The nanobody described here covered a mostly helical surface of an HTH gntR-type domain-containing protein from Micrococcales. One target helix ran through this site, presenting a mixture of charged and nonpolar side chains, and a short loop and parts of two other helices completed it. Every structure and every effect on binding reported below was predicted by computation, and none was measured.

The target sequence was: MTQTVQRGESLGAQVARVLRQRIVRGELAAGSRITEEALAEEFSVSRGPIRDALVQLSFEKLVEVQRPRGVYIVGLAPDDVDQLYSLRGALEQLALARAMRVEDDDRWAPMAAAVERMGAAADAGDHAAFVAADLEFHSQIYVLADHARLEGAWHQYLPTFAALLEVTINHDEDLHESSGDHVTLMRVMREGTPEAAAEVLAAHLDGARARMLSEISGRG

The starting nanobody sequence was: EVQLLESGGGEVQPGGSLRLSCAASGFTLSNYHMSWYRQAPGKQREWVSVIQSSGNTFYAESVKGRFTISRDNAKNTLYLQMSSLRAEDTAVYYCARDEISKGGYLSSSWGQGTLVTVKP

Folding the sequences together gives this model.
Amino acid sequence: MTQTVQRGESLGAQVARVLRQRIVRGELAAGSRITEEALAEEFSVSRGPIRDALVQLSFEKLVEVQRPRGVYIVGLAPDDVDQLYSLRGALEQLALARAMRVEDDDRWAPMAAAVERMGAAADAGDHAAFVAADLEFHSQIYVLADHARLEGAWHQYLPTFAALLEVTINHDEDLHESSGDHVTLMRVMREGTPEAAAEVLAAHLDGARARMLSEISGRG
Amino acid sequence: EVQLLESGGGEVQPGGSLRLSCAASGFTLSNYHMSWYRQAPGKQREWVSVIQSSGNTFYAESVKGRFTISRDNAKNTLYLQMSSLRAEDTAVYYCARDEISKGGYLSSSWGQGTLVTVKP
């Protein structure tokens, strides 16, 4: 019998995405216990995909696996948000510095297209499309950096940041302001100095961090 | 219908100050990210400063600490306060509304510019 690898999102990744969103939204309380059996029943899958999802969420420090007793929700505290954004800041500043070495306009076209999609999503009030385009914009910084290990590190954290952005974007934010922030960042990366671009990126990520911290405190 | 009109340029001695103005019409200035650019003779246009719709400001390294970008929303006007001017600041200054053009290329809407000359 020949084994093949199917392209697309695995069942484990799909379960992880749903659980991650629940945890980030605060719908699963810190310290509460979950079991593989209960999750397998809820998602109508075998326990294999559930274990895969829990391994991934444990790596992201959203759950803690304490076999044989079970899996516990860690949640997302303000210090966790600070650590996630400080790590992303370090990674993305390195990516940005390397990306700015690229002078070929064609290499920048995917990033510009992401900004166009953000603007269109803002006009349409389409939050899901906006989140996808925002993440694509930032992913292109890593692509332009020509640094496979850095891009790999970004991809490990990308699902976490997608979940964070989804939470903050759904609370009546002005999508046009956020779209414009990305136009500014791209303009400065293309036409400004490395120092100015680093400052714009730092402020951009700090704004995202502050909004997520506000969401957590608002759950009060 | 977007129109940007720069003014306030002129000749100044090294160490002097000037305040540039950019009157905007056809749009509400505070809803957009607005920049100043400059182009010295024989050089490419370079970005100088931006004020975001949020009010956050950023500067090119060469002007940080010497230039201040600001706006007056009631007058729909962008400003650049320049101080401690140097000979290398001699350029035509343009205000701009930062945009991405069709097809993904960066573009801006800007006016005809105002000349700043810092005497050697």

Residues were numbered sequentially along each chain, without an antibody numbering scheme. Each variant was made from, and compared with, the parent sequence, meaning the best design up to that point.

The first variant changed Ile100 to Arg and Leu106 to Gln, both in the binder's CDR3. Ile100 had rested against target Val115, Glu116 and Val183, and Leu106 against target Met186, Arg187 and Arg190. The variant ranked worse. It could not be placed reliably on the target. Polar side chains probably made poor substitutes for this hydrophobic packing, although the two replacements were not tested separately.

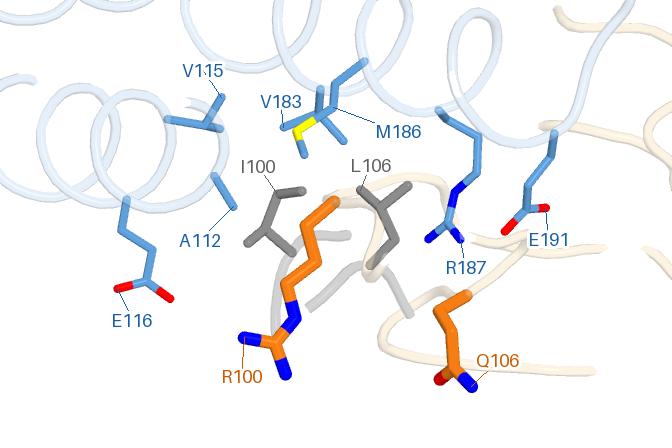
Ile100 to Arg and Leu106 to Gln are laid onto the earlier design's pose, with old side chains in gray, new ones in orange and target residues, including Val115, Glu116, Val183, Met186 and Arg187, in blue. The close-ups each come from a single predicted structure, whose polar contacts are dashed; some don't hold up in repeat predictions, and the text doesn't count them.

In CDR1, His33 to Arg replaced a ring that lay against target Gly180 and hydrogen-bonded to the backbone there and to target Asp181. Predicted affinity was lower, and no dependable pose emerged. Although arginine can pair with aspartate, it may have been too long for a position so close to the helix backbone.

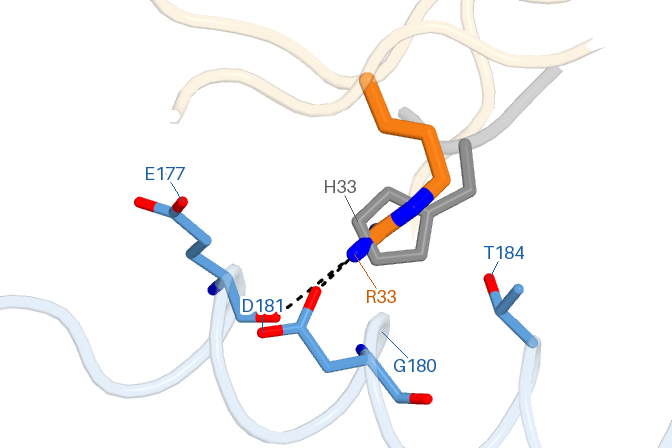
His33 to Arg is shown with target Glu177, Gly180, Asp181 and Thr184.

Asp98 to Ile was combined with Lys102 to Met in CDR3. Asp98 had formed a salt bridge with target Arg187, whereas Lys102 only grazed target Glu116. The pair ranked below the parent sequence and left the binding geometry uncertain. Loss of the salt bridge was a plausible cause, but a contribution from position 102 could not be excluded.

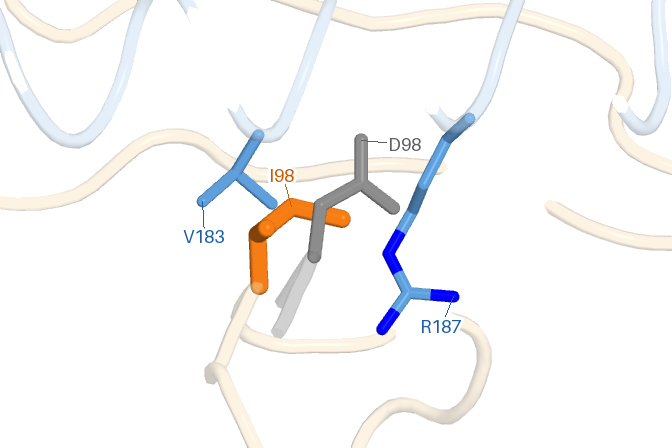
Asp98 to Ile is shown with target Val183 and Arg187.

Another variant carried Gln52 to Glu in CDR2 and Lys102 to Arg in CDR3. Gln52 had hydrogen-bonded to target Asp181, and Lys102 had only its marginal contact with target Glu116. This variant ranked worse, with no well-defined complex. A negative charge beside Asp181 would be expected to cause repulsion, though that effect was not isolated from the second replacement.

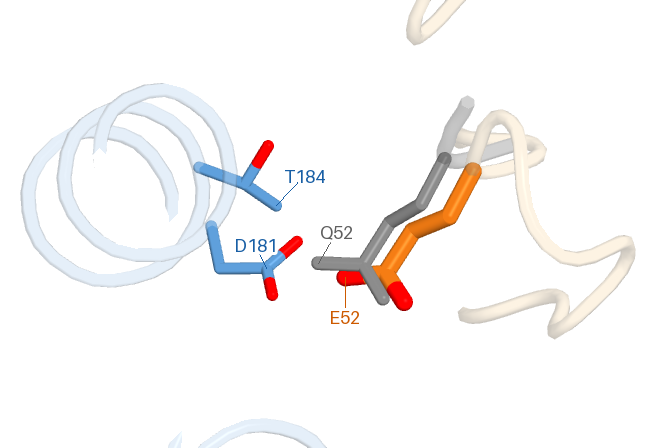
Gln52 to Glu is shown with target Asp181 and Thr184.

Gly103 to Leu altered a CDR3 residue whose backbone hydrogen-bonded to target Glu116. The replacement lowered predicted affinity, and the new contacts could not be assigned with confidence. Glycine permits backbone conformations that other residues disfavor, so leucine may have distorted or crowded this part of the loop.

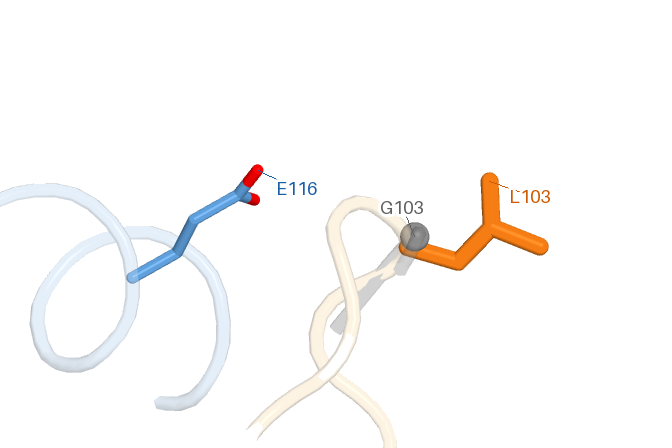
Gly103 to Leu is shown with target Glu116.

Ser53 to Thr added a methyl group to a CDR2 residue that lightly touched target Glu177. The variant ranked better and became the parent sequence. Thr53 made the same faint contact, so the contacts did not explain the gain. Its branched side chain may have steadied the loop while keeping a hydroxyl near the glutamate.

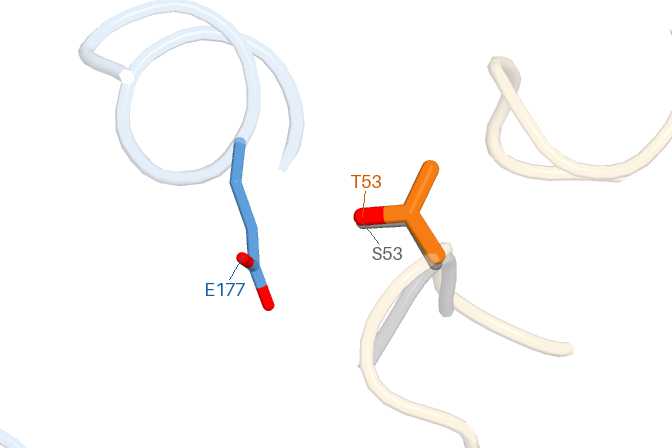
Ser53 to Thr is shown with target Glu177.

Also in CDR2, Ser54 to Ile was paired with Phe58 to Tyr. Ser54 had just reached target Glu177, while Phe58 lay against target Glu199, Val200 and Ala203. Predicted affinity was far lower, and the binder had no reliable placement. Either a bulky nonpolar group near the glutamate or a hydroxyl on the packed ring could have been responsible.

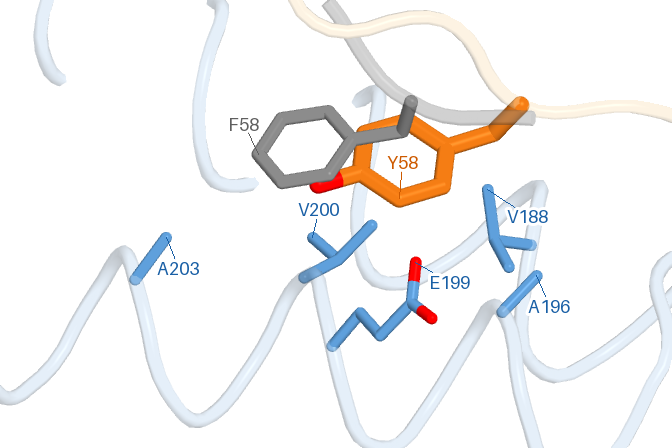
Phe58 to Tyr is shown with target Val188, Ala196, Glu199, Val200 and Ala203.

Ser107 to Leu changed a CDR3 residue that hydrogen-bonded through its backbone to target Arg187. A worse ranking followed, without a trustworthy pose. Leucine could in principle make the same backbone bond, which suggested that its larger side chain was hard to accommodate.

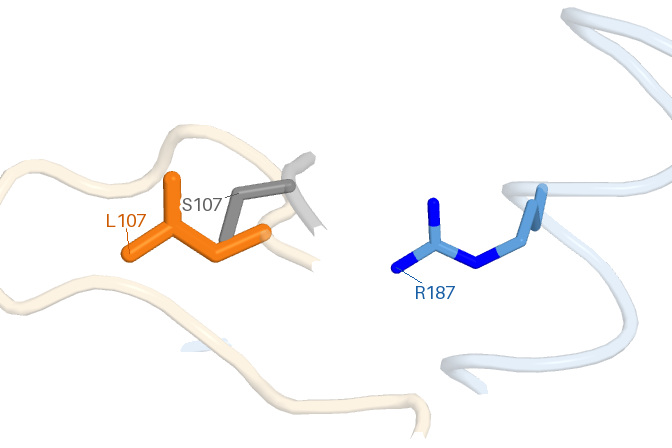
Ser107 to Leu is shown with target Arg187.

Glu99 to Tyr put an aromatic ring at another CDR3 position whose backbone hydrogen-bonded to target Arg187. Against this parent sequence, the variant ranked worse. Its arrangement on the target was unresolved, leaving no contacts from which to infer a cause.

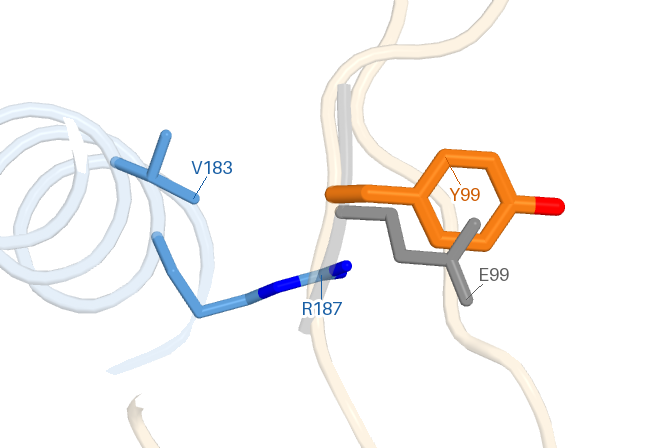
Glu99 to Tyr is shown with target Val183 and Arg187.

Ser107 to Glu introduced a negative charge where the serine backbone had bonded to target Arg187. Predicted affinity fell. Glu107 made no persistent contact with the target, and the losses spread through CDR3. Binder Gly104 and Ser108 lost their hydrogen bonds to target Glu116 and Arg187, respectively, and binder Leu106 no longer rested on target Met186. As with leucine, a larger side chain seemed to disturb the loop, even though its charge complemented the arginine.

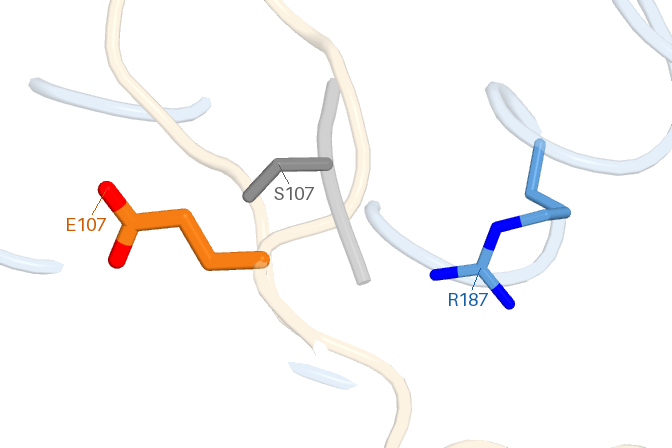
Ser107 to Glu is shown with target Arg187.

Asp98 to Ser removed the CDR3 carboxylate that lay against target Arg187 and formed a salt bridge with it. This single replacement ranked far worse and yielded no convincing pose. Together with the earlier variant containing isoleucine here, it suggested that the position needed a negative charge, for which a small polar group was no substitute.

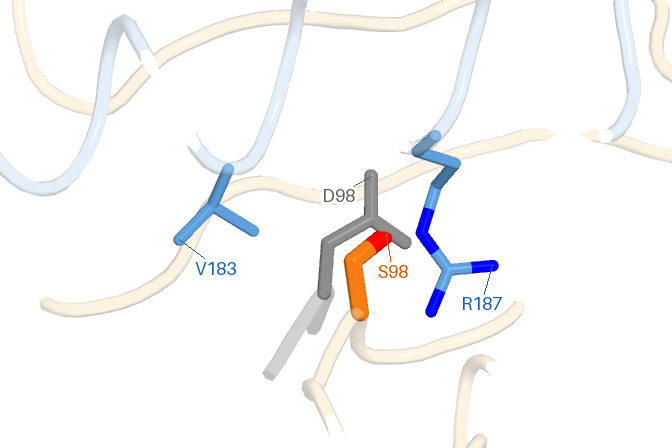
Asp98 to Ser is shown with target Val183 and Arg187.

Tyr105 to Ile and Ser108 to Ala were made together in CDR3. Tyr105 had brushed target Ala109 and Ala112, and Ser108 had hydrogen-bonded to target Arg187. Predicted affinity was far higher, and both replacements entered the parent sequence. Ile105 had no stable target contact, and Ala108 only grazed Arg187. Elsewhere, binder Thr53 gained a hydrogen bond to target Glu177, and framework Tyr37 exchanged a hydrogen bond to target Glu191 for one to Arg187, its partner in the starting design. Binder His33 lost its bond to the backbone of target Gly180, and framework Glu61 came near the like-charged target Glu195. The smaller side chains may have let the binder settle more favorably overall, but neither replacement could be credited alone.

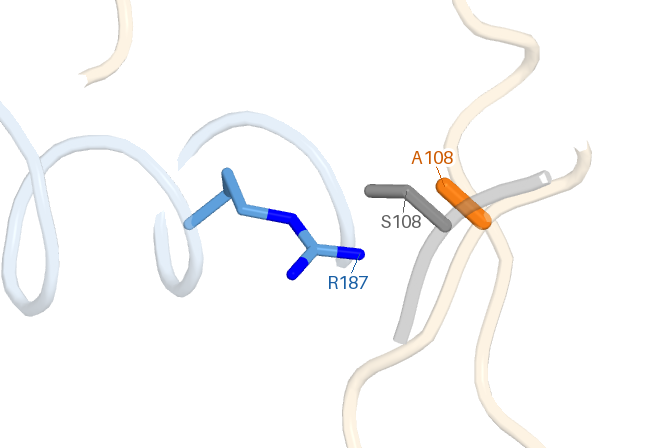
Ser108 to Ala is shown with target Arg187.

Ser107 to Gln placed a longer, neutral side chain on the residue whose backbone still bonded to target Arg187. The variant ranked far below the parent sequence. Gln107 kept that bond, while binder Ile100 lost its packing against target Ala112, a change that did not by itself explain so large a drop. The result was nevertheless consistent with a preference for a small residue at position 107.

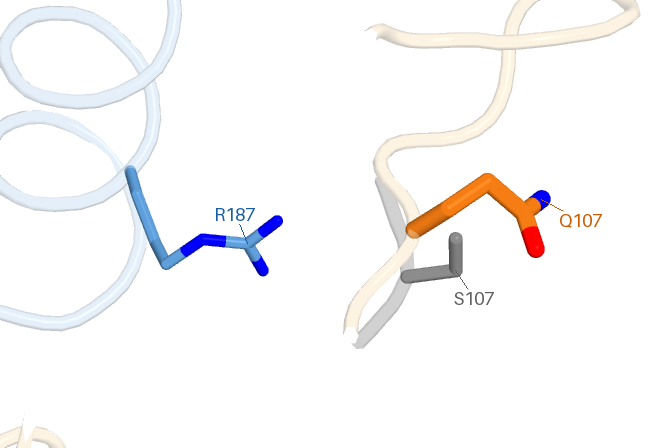
Ser107 to Gln is shown with target Arg187.

Glu99 to Tyr was then made in the parent sequence carrying Ile105 and Ala108, where Glu99 only skimmed target Val183 and Arg187. It ranked better and was carried forward. Tyr99 made slight contact with Val183, and binder Ile100 gained packing against target Glu116 while losing it against target Ala112. The benefit may therefore have come indirectly, through the shape of the loop. Because the same replacement had ranked worse earlier, its effect appeared to depend on the changes at positions 105 and 108.

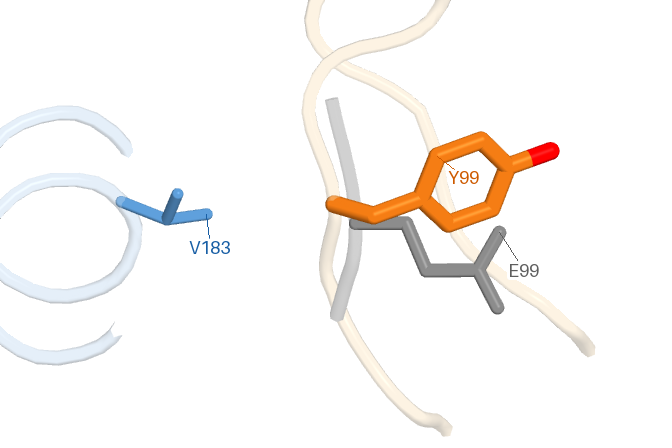
Glu99 to Tyr is shown with target Val183.

Phe58 to Tyr, this time alone, added a hydroxyl to the CDR2 ring that rested on target Glu199, Val200 and Ala203. Predicted affinity was far lower. Tyr58 packed against the same residues, while framework Glu61 lost its packing against target Glu195. These contacts offered little explanation, but the hydroxyl may have been costly to bury in a largely nonpolar patch. That reading also fitted the earlier variant containing Tyr58.

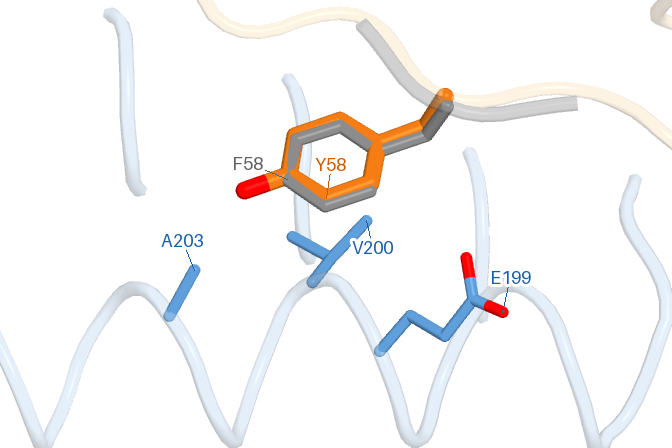
Phe58 to Tyr is shown with target Glu199, Val200 and Ala203.

The best design overall combined Ser53 to Thr, Glu99 to Tyr, Tyr105 to Ile and Ser108 to Ala. It ranked far better than the starting nanobody, and its interface was predicted with confidence.

Its sequence was: EVQLLESGGGEVQPGGSLRLSCAASGFTLSNYHMSWYRQAPGKQREWVSVIQTSGNTFYAESVKGRFTISRDNAKNTLYLQMSSLRAEDTAVYYCARDYISKGGILSASWGQGTLVTVKP

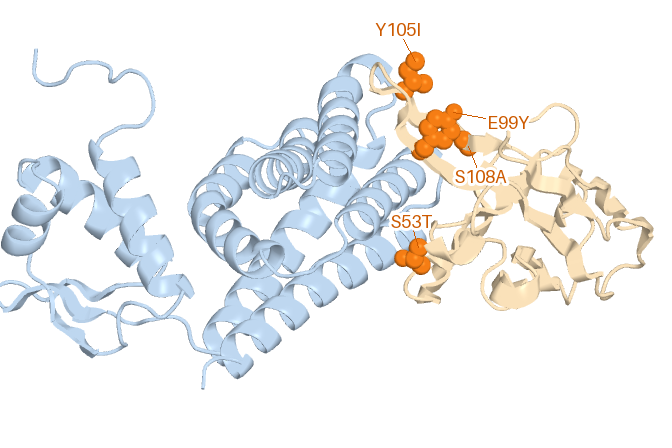
The whole final complex is shown with the target in pale blue, the binder in pale orange and the side chains that differ from the start as orange spheres.

Taken together, the predictions favored a binder that held target Arg187 with a salt bridge from Asp98 and hydrogen bonds from Tyr37 and the backbone of a small Ser107. Around this center they favored hydrophobic side chains at binder positions 100 and 106, and glycine at 103, whose backbone joined that of Gly104 in bonding to target Glu116. Compact polar residues, His33 and Thr53, suited target Asp181 and Glu177, and phenylalanine at binder position 58 suited the patch around target Val200. Binder Trp47 and Val50 supplied further packing, and Lys64 formed a salt bridge with target Glu199, although these were never varied. Ile105 and Ala108 were favored as a pair, and Tyr99 only in their presence, despite little direct contact with the target. The predictions argued against removing the charge at binder position 98, enlarging 103 or 107, placing arginine at 33 or adding a hydroxyl at 58. On the less certain evidence of paired replacements, they also argued against an acid at 52 and polar side chains at 100 and 106.